Mutating a minibinder against a phage portal protein

The target is a phage portal protein from Bacillaceae, or possibly one domain of it.

Target sequence: MKNFGDLVQAGKNYIEDIEIDFNKEKYSIPVRPLSKDENARIQKLQSKGQKTRGVLNQENPEKSSMEIEIDNAASAQYNAEAEILAVSLCIADGEKHTIEEVKNLPSGVVSQIAKAIYRISGIAVKKEDKEALKEELNSFRND

Starting binder: VKFEKKNVKVEITDDYIRITITGSKDFKTQFRWALLIVLEFFDDDNDFIFQFIKKILKILKKIFN

This is the structural model for those sequences.
Amino acid sequence: MKNFGDLVQAGKNYIEDIEIDFNKEKYSIPVRPLSKDENARIQKLQSKGQKTRGVLNQENPEKSSMEIEIDNAASAQYNAEAEILAVSLCIADGEKHTIEEVKNLPSGVVSQIAKAIYRISGIAVKKEDKEALKEELNSFRND
Amino acid sequence: VKFEKKNVKVEITDDYIRITITGSKDFKTQFRWALLIVLEFFDDDNDFIFQFIKKILKILKKIFN
């Protein structure tokens, strides 16, 4: 019979081996999911290129105002930082990997590893989610 | 590039994307119109824009039901 402690231990030990092709060599890289706290850190970085200002009045929406801005260059930088952080946290080969170490990897390699980490962490954007979003937004064009 | 209609302005430049909405009875609908413009302006493979729009809609649903 397995208990709650066994479940916690099993969750901590989930590892997926991903295959990376680089310079005509194949690498098998073990990765684990982000923890809840680590996921929050990633999302915080991904949001730093976005600014929201304004007043939202639920009782009287016509008194509401909002300005949302995405700084394209800053967002690209923070998204890259989020990928680097995720990789440094989630390589599960038994060694500690620093931000600086990961920053020196080829950008394409970092992005591939981060994408796999996001997928197993349940935070990757799925194709069906993209299509559902398009459908939802299009429903307001005209009847 | 700039899209403007009464209380709604959508600005898309090389450096930033900016949506401004002021004083509107149809705040939710006008905001969704602005998000559609941003979505159609970018390629389908831009995961960042899709995540941004999804997050904004989630916030709007929580505030305005």

All structures and binding outcomes here are computer predictions rather than measurements.

Q: What do I21V and I63N do to the starting binder?

A: Computed binding goes up, and this design becomes the parent for the next step. Val21, in the binder's third strand, keeps its backbone hydrogen bond with target Met66. Asn63, in the second helix, still touches target Leu56 but loses the backbone hydrogen bond to Gln58. These contacts do not explain the gain.

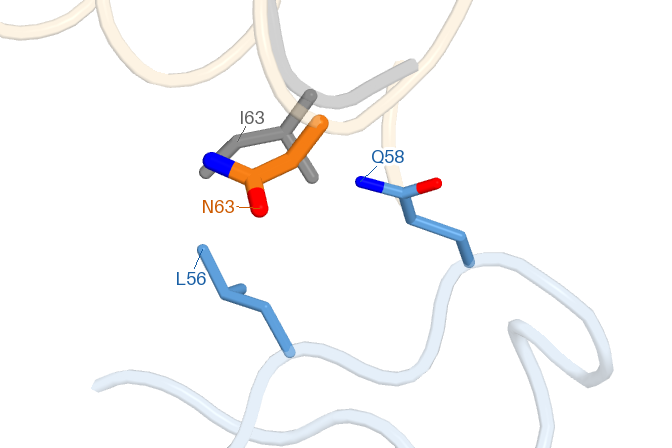
Close-up of I63N with target Leu56 and Gln58, showing the old side chain in gray, the new one in orange and target residues in blue. Dashes in these pictures mark polar contacts in a single prediction; the text counts only contacts that most of the models share.

Q: How does the parent respond to F42I, F48Y and I53L?

A: It is predicted to bind more tightly, and all three mutations are kept. In the second helix, Tyr48 gives up target Gln50 and Ile70, retains Ser75 and reaches Asn79, a polar patch that may suit its hydroxyl. Neighboring Ile49 takes over the packing on target Ile70. Leu53 loses its hold on target Leu133, and loop position 42 has no stable contact before or after.

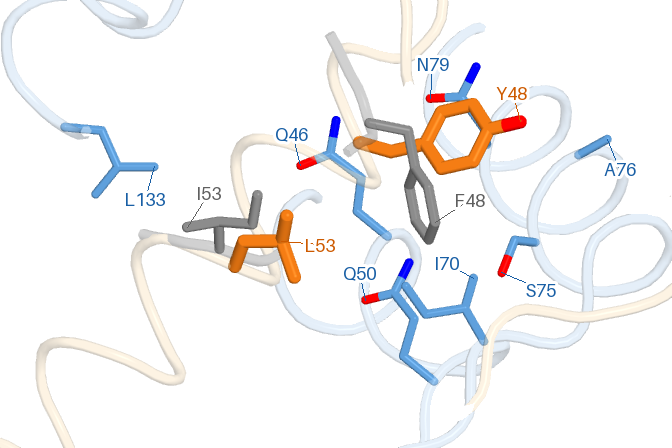
F48Y and I53L with target residues including Ile70, Ser75, Asn79 and Leu133.

Q: What follows from F31M and K54R?

A: The pair is predicted to be beneficial and is carried forward. Met31, in the first helix, lies against target Met66 as phenylalanine did. Arg54, in the second, grazes target Asp129 as well as Leu133, and binder Asp44 gains a salt bridge with target Lys130. Better charge pairing may contribute, though neither mutation is tested alone.

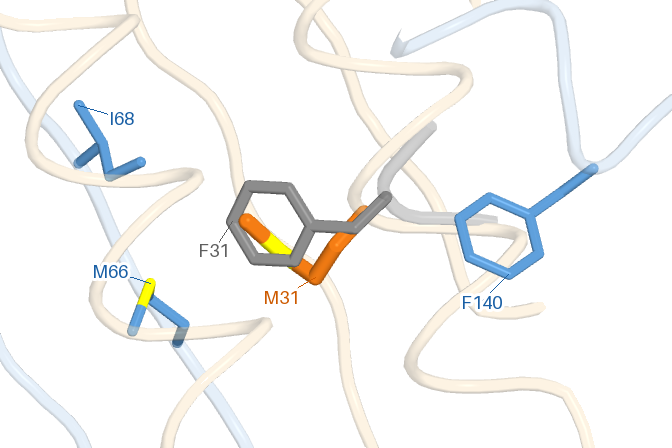
F31M with target Met66, Ile68 and Phe140.

Q: How do I19E and L35M fare?

A: They are predicted to be neutral, so the parent stays. Glu19 preserves the strand's backbone bonding and packing with target Ile68, and Met35 replaces leucine against target Leu137. Backbone pairing can survive a very different side chain, which may explain the tolerance at position 19.

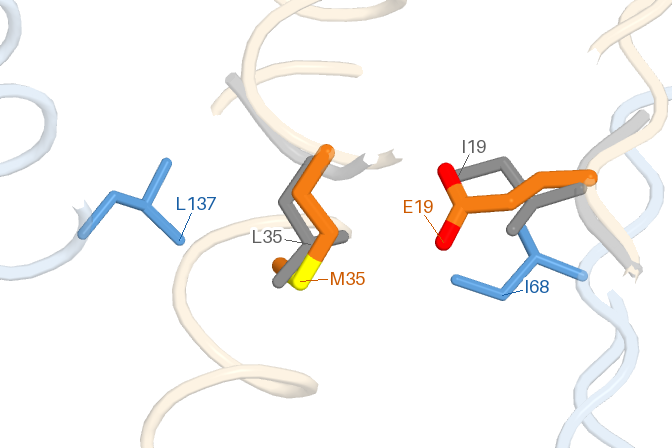
I19E and L35M with target Ile68 and Leu137.

Q: What is the effect of R32L, D45G and F50V?

A: Computed binding goes down, and the mutations are dropped. Phe50, in the second helix, spans target Val125, Asp129, Lys130 and Leu133, whereas the smaller valine only brushes the last two. Binder Asp47 also loses its salt bridge with target Lys130. Leu32 trades target Leu137 for Arg141, and Gly45 gives up a marginal contact. The loss of the ring is a plausible cause.

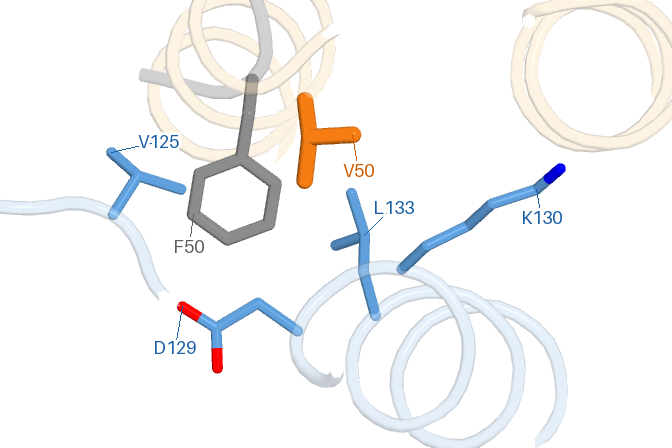
F50V with target Val125, Asp129, Lys130 and Leu133.

Q: What happens with I49L and L60A?

A: This variant is predicted to bind more weakly and is set aside. Leu49 hardly reaches target Ile70, against which isoleucine packs, suggesting that shape matters as well as hydrophobicity. Binder Tyr48 also slips off target Ser75. Position 60 has no stable target contact in either design, although alanine could alter the binder's own packing.

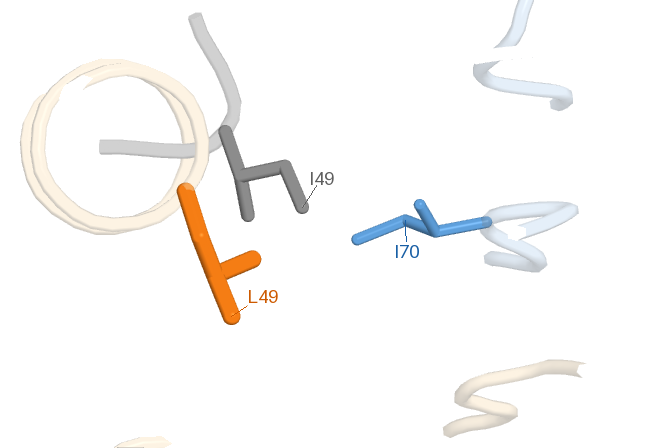
I49L with target Ile70.

Q: What comes of combining L36E, E40D and F50V?

A: The combination is predicted to impair binding, leaving the parent in place. Val50 keeps only target Val125, and the bridge from binder Asp47 to target Lys130 disappears again. In the first helix, Asp40 gains a salt bridge with target Lys134, while Glu36 loses Asn138 and sets a charge beside hydrophobic Leu137, probably a poor match.

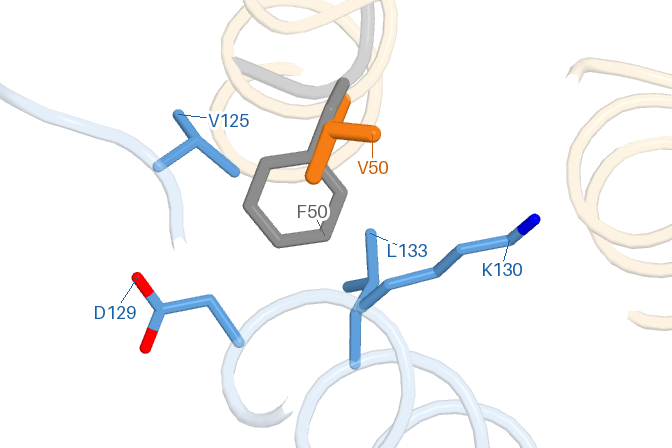
F50V beside target Val125, Asp129, Lys130 and Leu133.

Q: How does the binder fare with V21L, F50Q and K61R?

A: The set is predicted to be deleterious and is discarded. Leu21 maintains the backbone bond to target Met66. Arg61 exchanges a salt bridge with target Glu136 for hydrogen bonds and packing on Phe140. Gln50 touches only target Lys130, and binder Asp47 again loses its bridge. Across different companion mutations, replacing Phe50 accompanies a decline, which suggests that this patch needs a broad hydrophobic side chain.

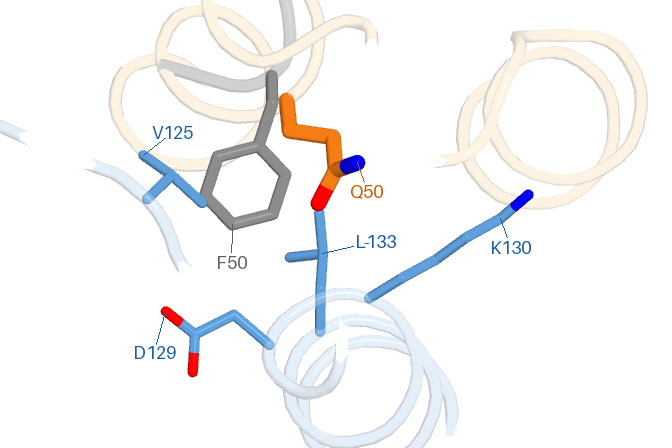
F50Q with target Val125, Asp129, Lys130 and Leu133.

Q: What do D15L and R18K do?

A: Computed binding is about the same, and neither is kept. Loop residue 15 bonds to target Asn72 through its backbone, which leucine does equally well. On the strand, Lys18 forms a salt bridge with target Glu67 in place of arginine's with Glu69, so either positive side chain seems to suit this acidic stretch.

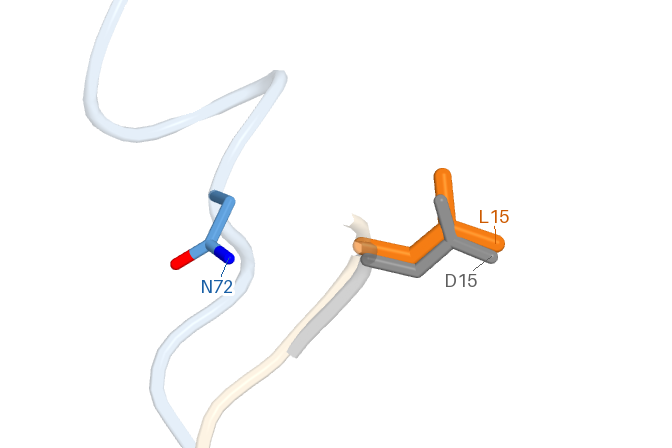
D15L with target Asn72.

Q: What is the result of L60Y and N63D?

A: Little change in binding is predicted, so the parent remains. Late in the second helix, Tyr60 picks up target Leu56 as Asp63 lets it go. Binder Arg32 gains a salt bridge with target Glu136, but both it and Leu35 lose their packing on target Leu137. The gains and losses may cancel.

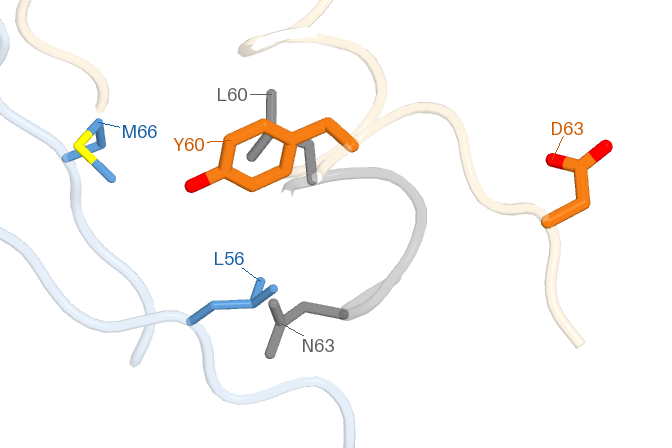
L60Y and N63D with target Leu56 and Met66.

Q: How do I17W, S24Y and F64L affect the parent?

A: They are predicted to be neutral and are not adopted. Trp17 keeps the strand's bonding and packing with target Ile70, and Tyr24 adds a backbone hydrogen bond with target Glu62. Leu64, at the end of the second helix, loses target Asn57 and Gln58 but holds Leu56 and Pro61, perhaps the more important, hydrophobic part of that site.

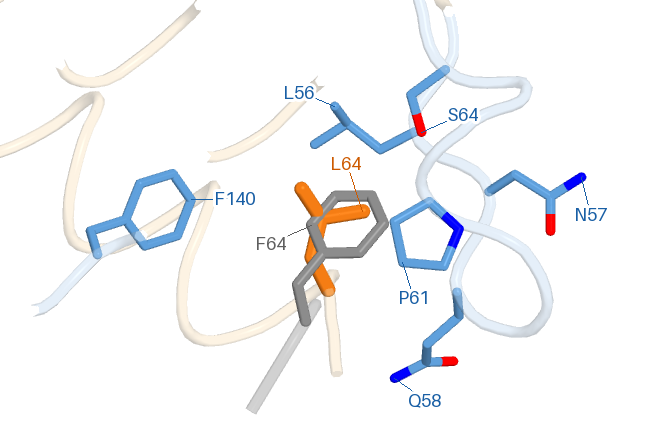
F64L with target residues including Leu56, Asn57, Gln58 and Pro61.

Q: What happens with Y16H and D47P?

A: Computed binding goes down, and the parent is retained. Position 16 only skims target Ile70 and Asn72 with either side chain. Pro47 cannot make aspartate's salt bridge with target Lys130 and scarcely meets Val125, which binder Gln51 also loses. The missing charge is a likely contributor, and proline may also disturb the start of the second helix.

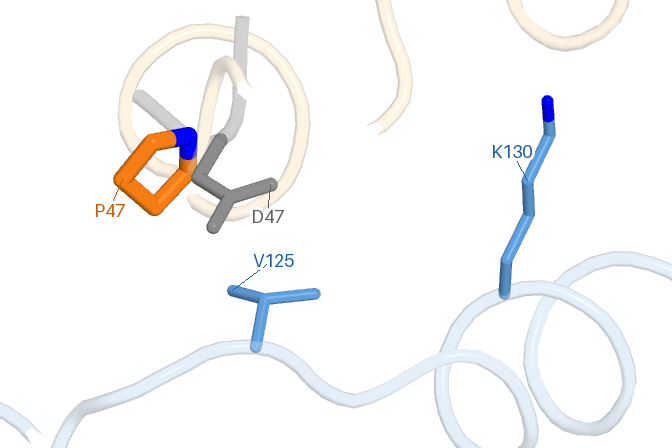
D47P with target Val125 and Lys130.

Q: What do G23N, W33E and N46M bring?

A: Together they are predicted to improve binding, giving a new parent. Asn23 keeps glycine's backbone bond with target Ser64, while positions 33 and 46 have no lasting target contact before or after. Binder Phe27 gains packing on target Met66, and binder Lys25 and Asp26 gain hydrogen bonds to target Asn142. Those bonds also appear in steps that bring no improvement, so the cause is unclear.

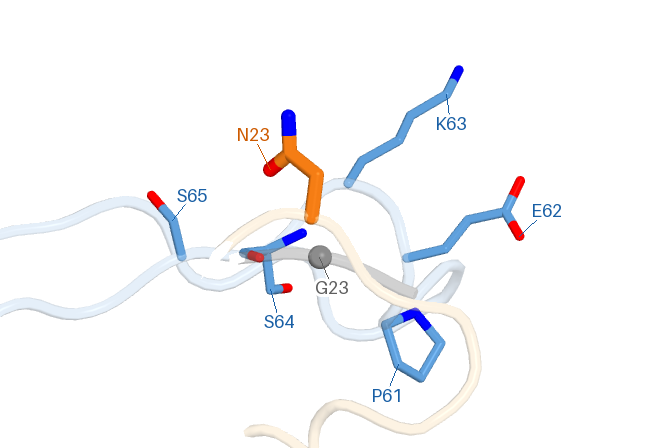
G23N with the target stretch from Pro61 to Ser65.

Q: How does this parent respond to D47L and R54W?

A: It is predicted to bind far more weakly, and both mutations are rejected. Leu47 still touches target Val125 but forfeits the salt bridge with Lys130. Trp54 spreads over target Ala132, Leu133 and Glu136 but forfeits arginine's bridge with Asp129. Several hydrogen bonds to target Asn142 also go. The added hydrophobic surface apparently cannot replace the charge pairs.

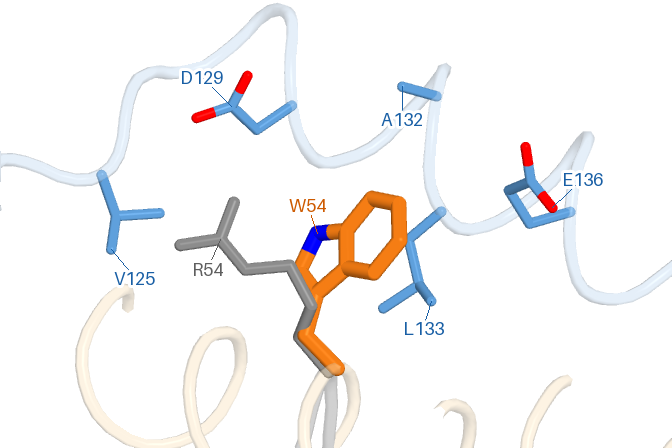
R54W with target residues including Asp129, Ala132, Leu133 and Glu136.

Q: What is the outcome of K28W and I49Y?

A: The pair is predicted to be deleterious and is dropped. Trp28, in the first helix, still lies against target Phe140 and Arg141, but binder positions 25, 26, 28 and 29 lose hydrogen bonds to target Asn142. Tyr49 keeps target Ile70 and adds Ser75 and a hydrogen bond to Asn72. The lost polar network may outweigh these additions, or position 49 may prefer isoleucine's shape.

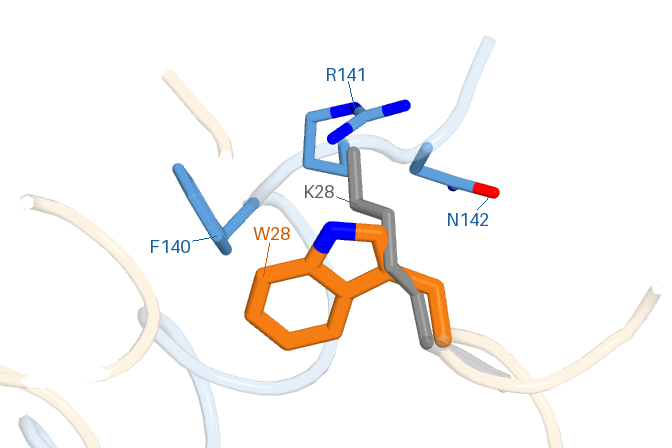
K28W with target Phe140, Arg141 and Asn142.

Q: What follows from K25E, L35Q and L39I?

A: They are predicted to impair binding, so the parent stands. Glu25 draws away from target Glu62, plausibly through charge repulsion, and loses the bond to Asn142. Gln35 still meets target Leu137, but its polar amide probably suits that surface less well than leucine or methionine. Ile39 retains target Leu133 and Lys134.

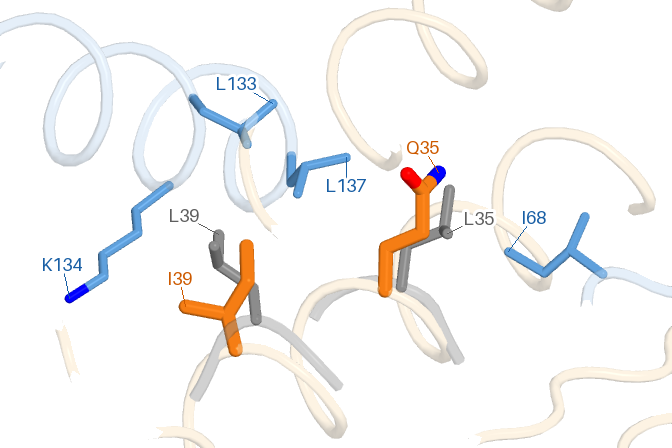
L39I and L35Q with target Ile68, Leu133, Lys134 and Leu137.

Q: What do F27S, L39W and F64V do?

A: Computed binding goes down sharply, and none is kept. Phe27 and Phe64 both press on target Leu56 and Pro61, with the former also covering Met66 and the latter Phe140. Neither Ser27 nor Val64 holds any stable contact. Trp39 trades target Leu133 for Lys130. Replacing both rings with small side chains probably empties this hydrophobic site, though each mutation's share is unknown.

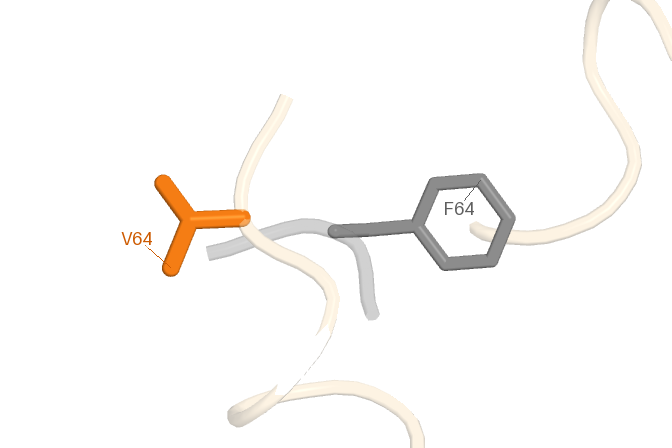
F64V with the parent binder overlaid on the new pose and no target residues drawn.

The best design carries I21V, G23N, F31M, W33E, F42I, N46M, F48Y, I53L, K54R and I63N, and is predicted to bind far more tightly than the starting binder, with a confidently modelled interface.

Final binder: VKFEKKNVKVEITDDYIRITVTNSKDFKTQMREALLIVLEFIDDDMDYIFQFLRKILKILKKNFN

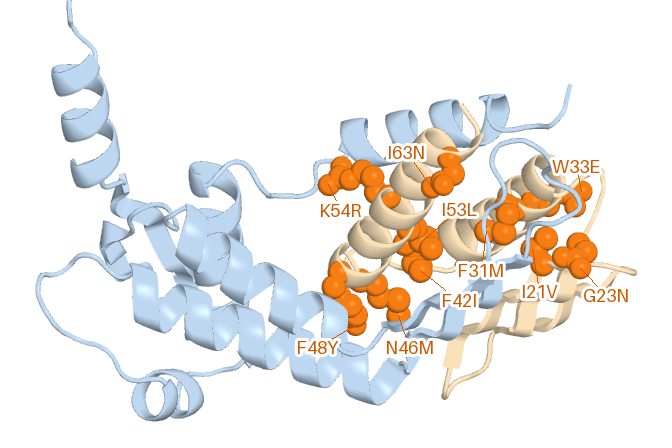
The final complex, with the target in pale blue, the binder in pale orange and side chains that differ from the start as orange spheres.

Because the mutations come in groups, preferences at single positions are inferences. The predictions favor a binder whose strand and adjoining loops, from positions 15 to 23, pair with the target backbone from Ser64 to Asn72, where varied side chains are tolerated. They also favor hydrophobic packing from the helices: Phe27 and a large nonpolar residue at 64 against target Leu56 and Pro61, Ile49 against target Ile70, Phe50 across target Val125 and Leu133, and leucine or methionine at 35 against target Leu137. Binder Tyr48 appears to suit the polar patch at target Ser75 and Asn79.

Around this packing, the predictions favor complementary charges, with binder Asp47 facing target Lys130, Arg54 facing target Asp129 and Lys25 near target Glu62. They argue against shrinking the phenylalanines at 27 and 50, placing polar side chains against target Leu137, or trading the salt bridges at 47 and 54 for hydrophobic bulk.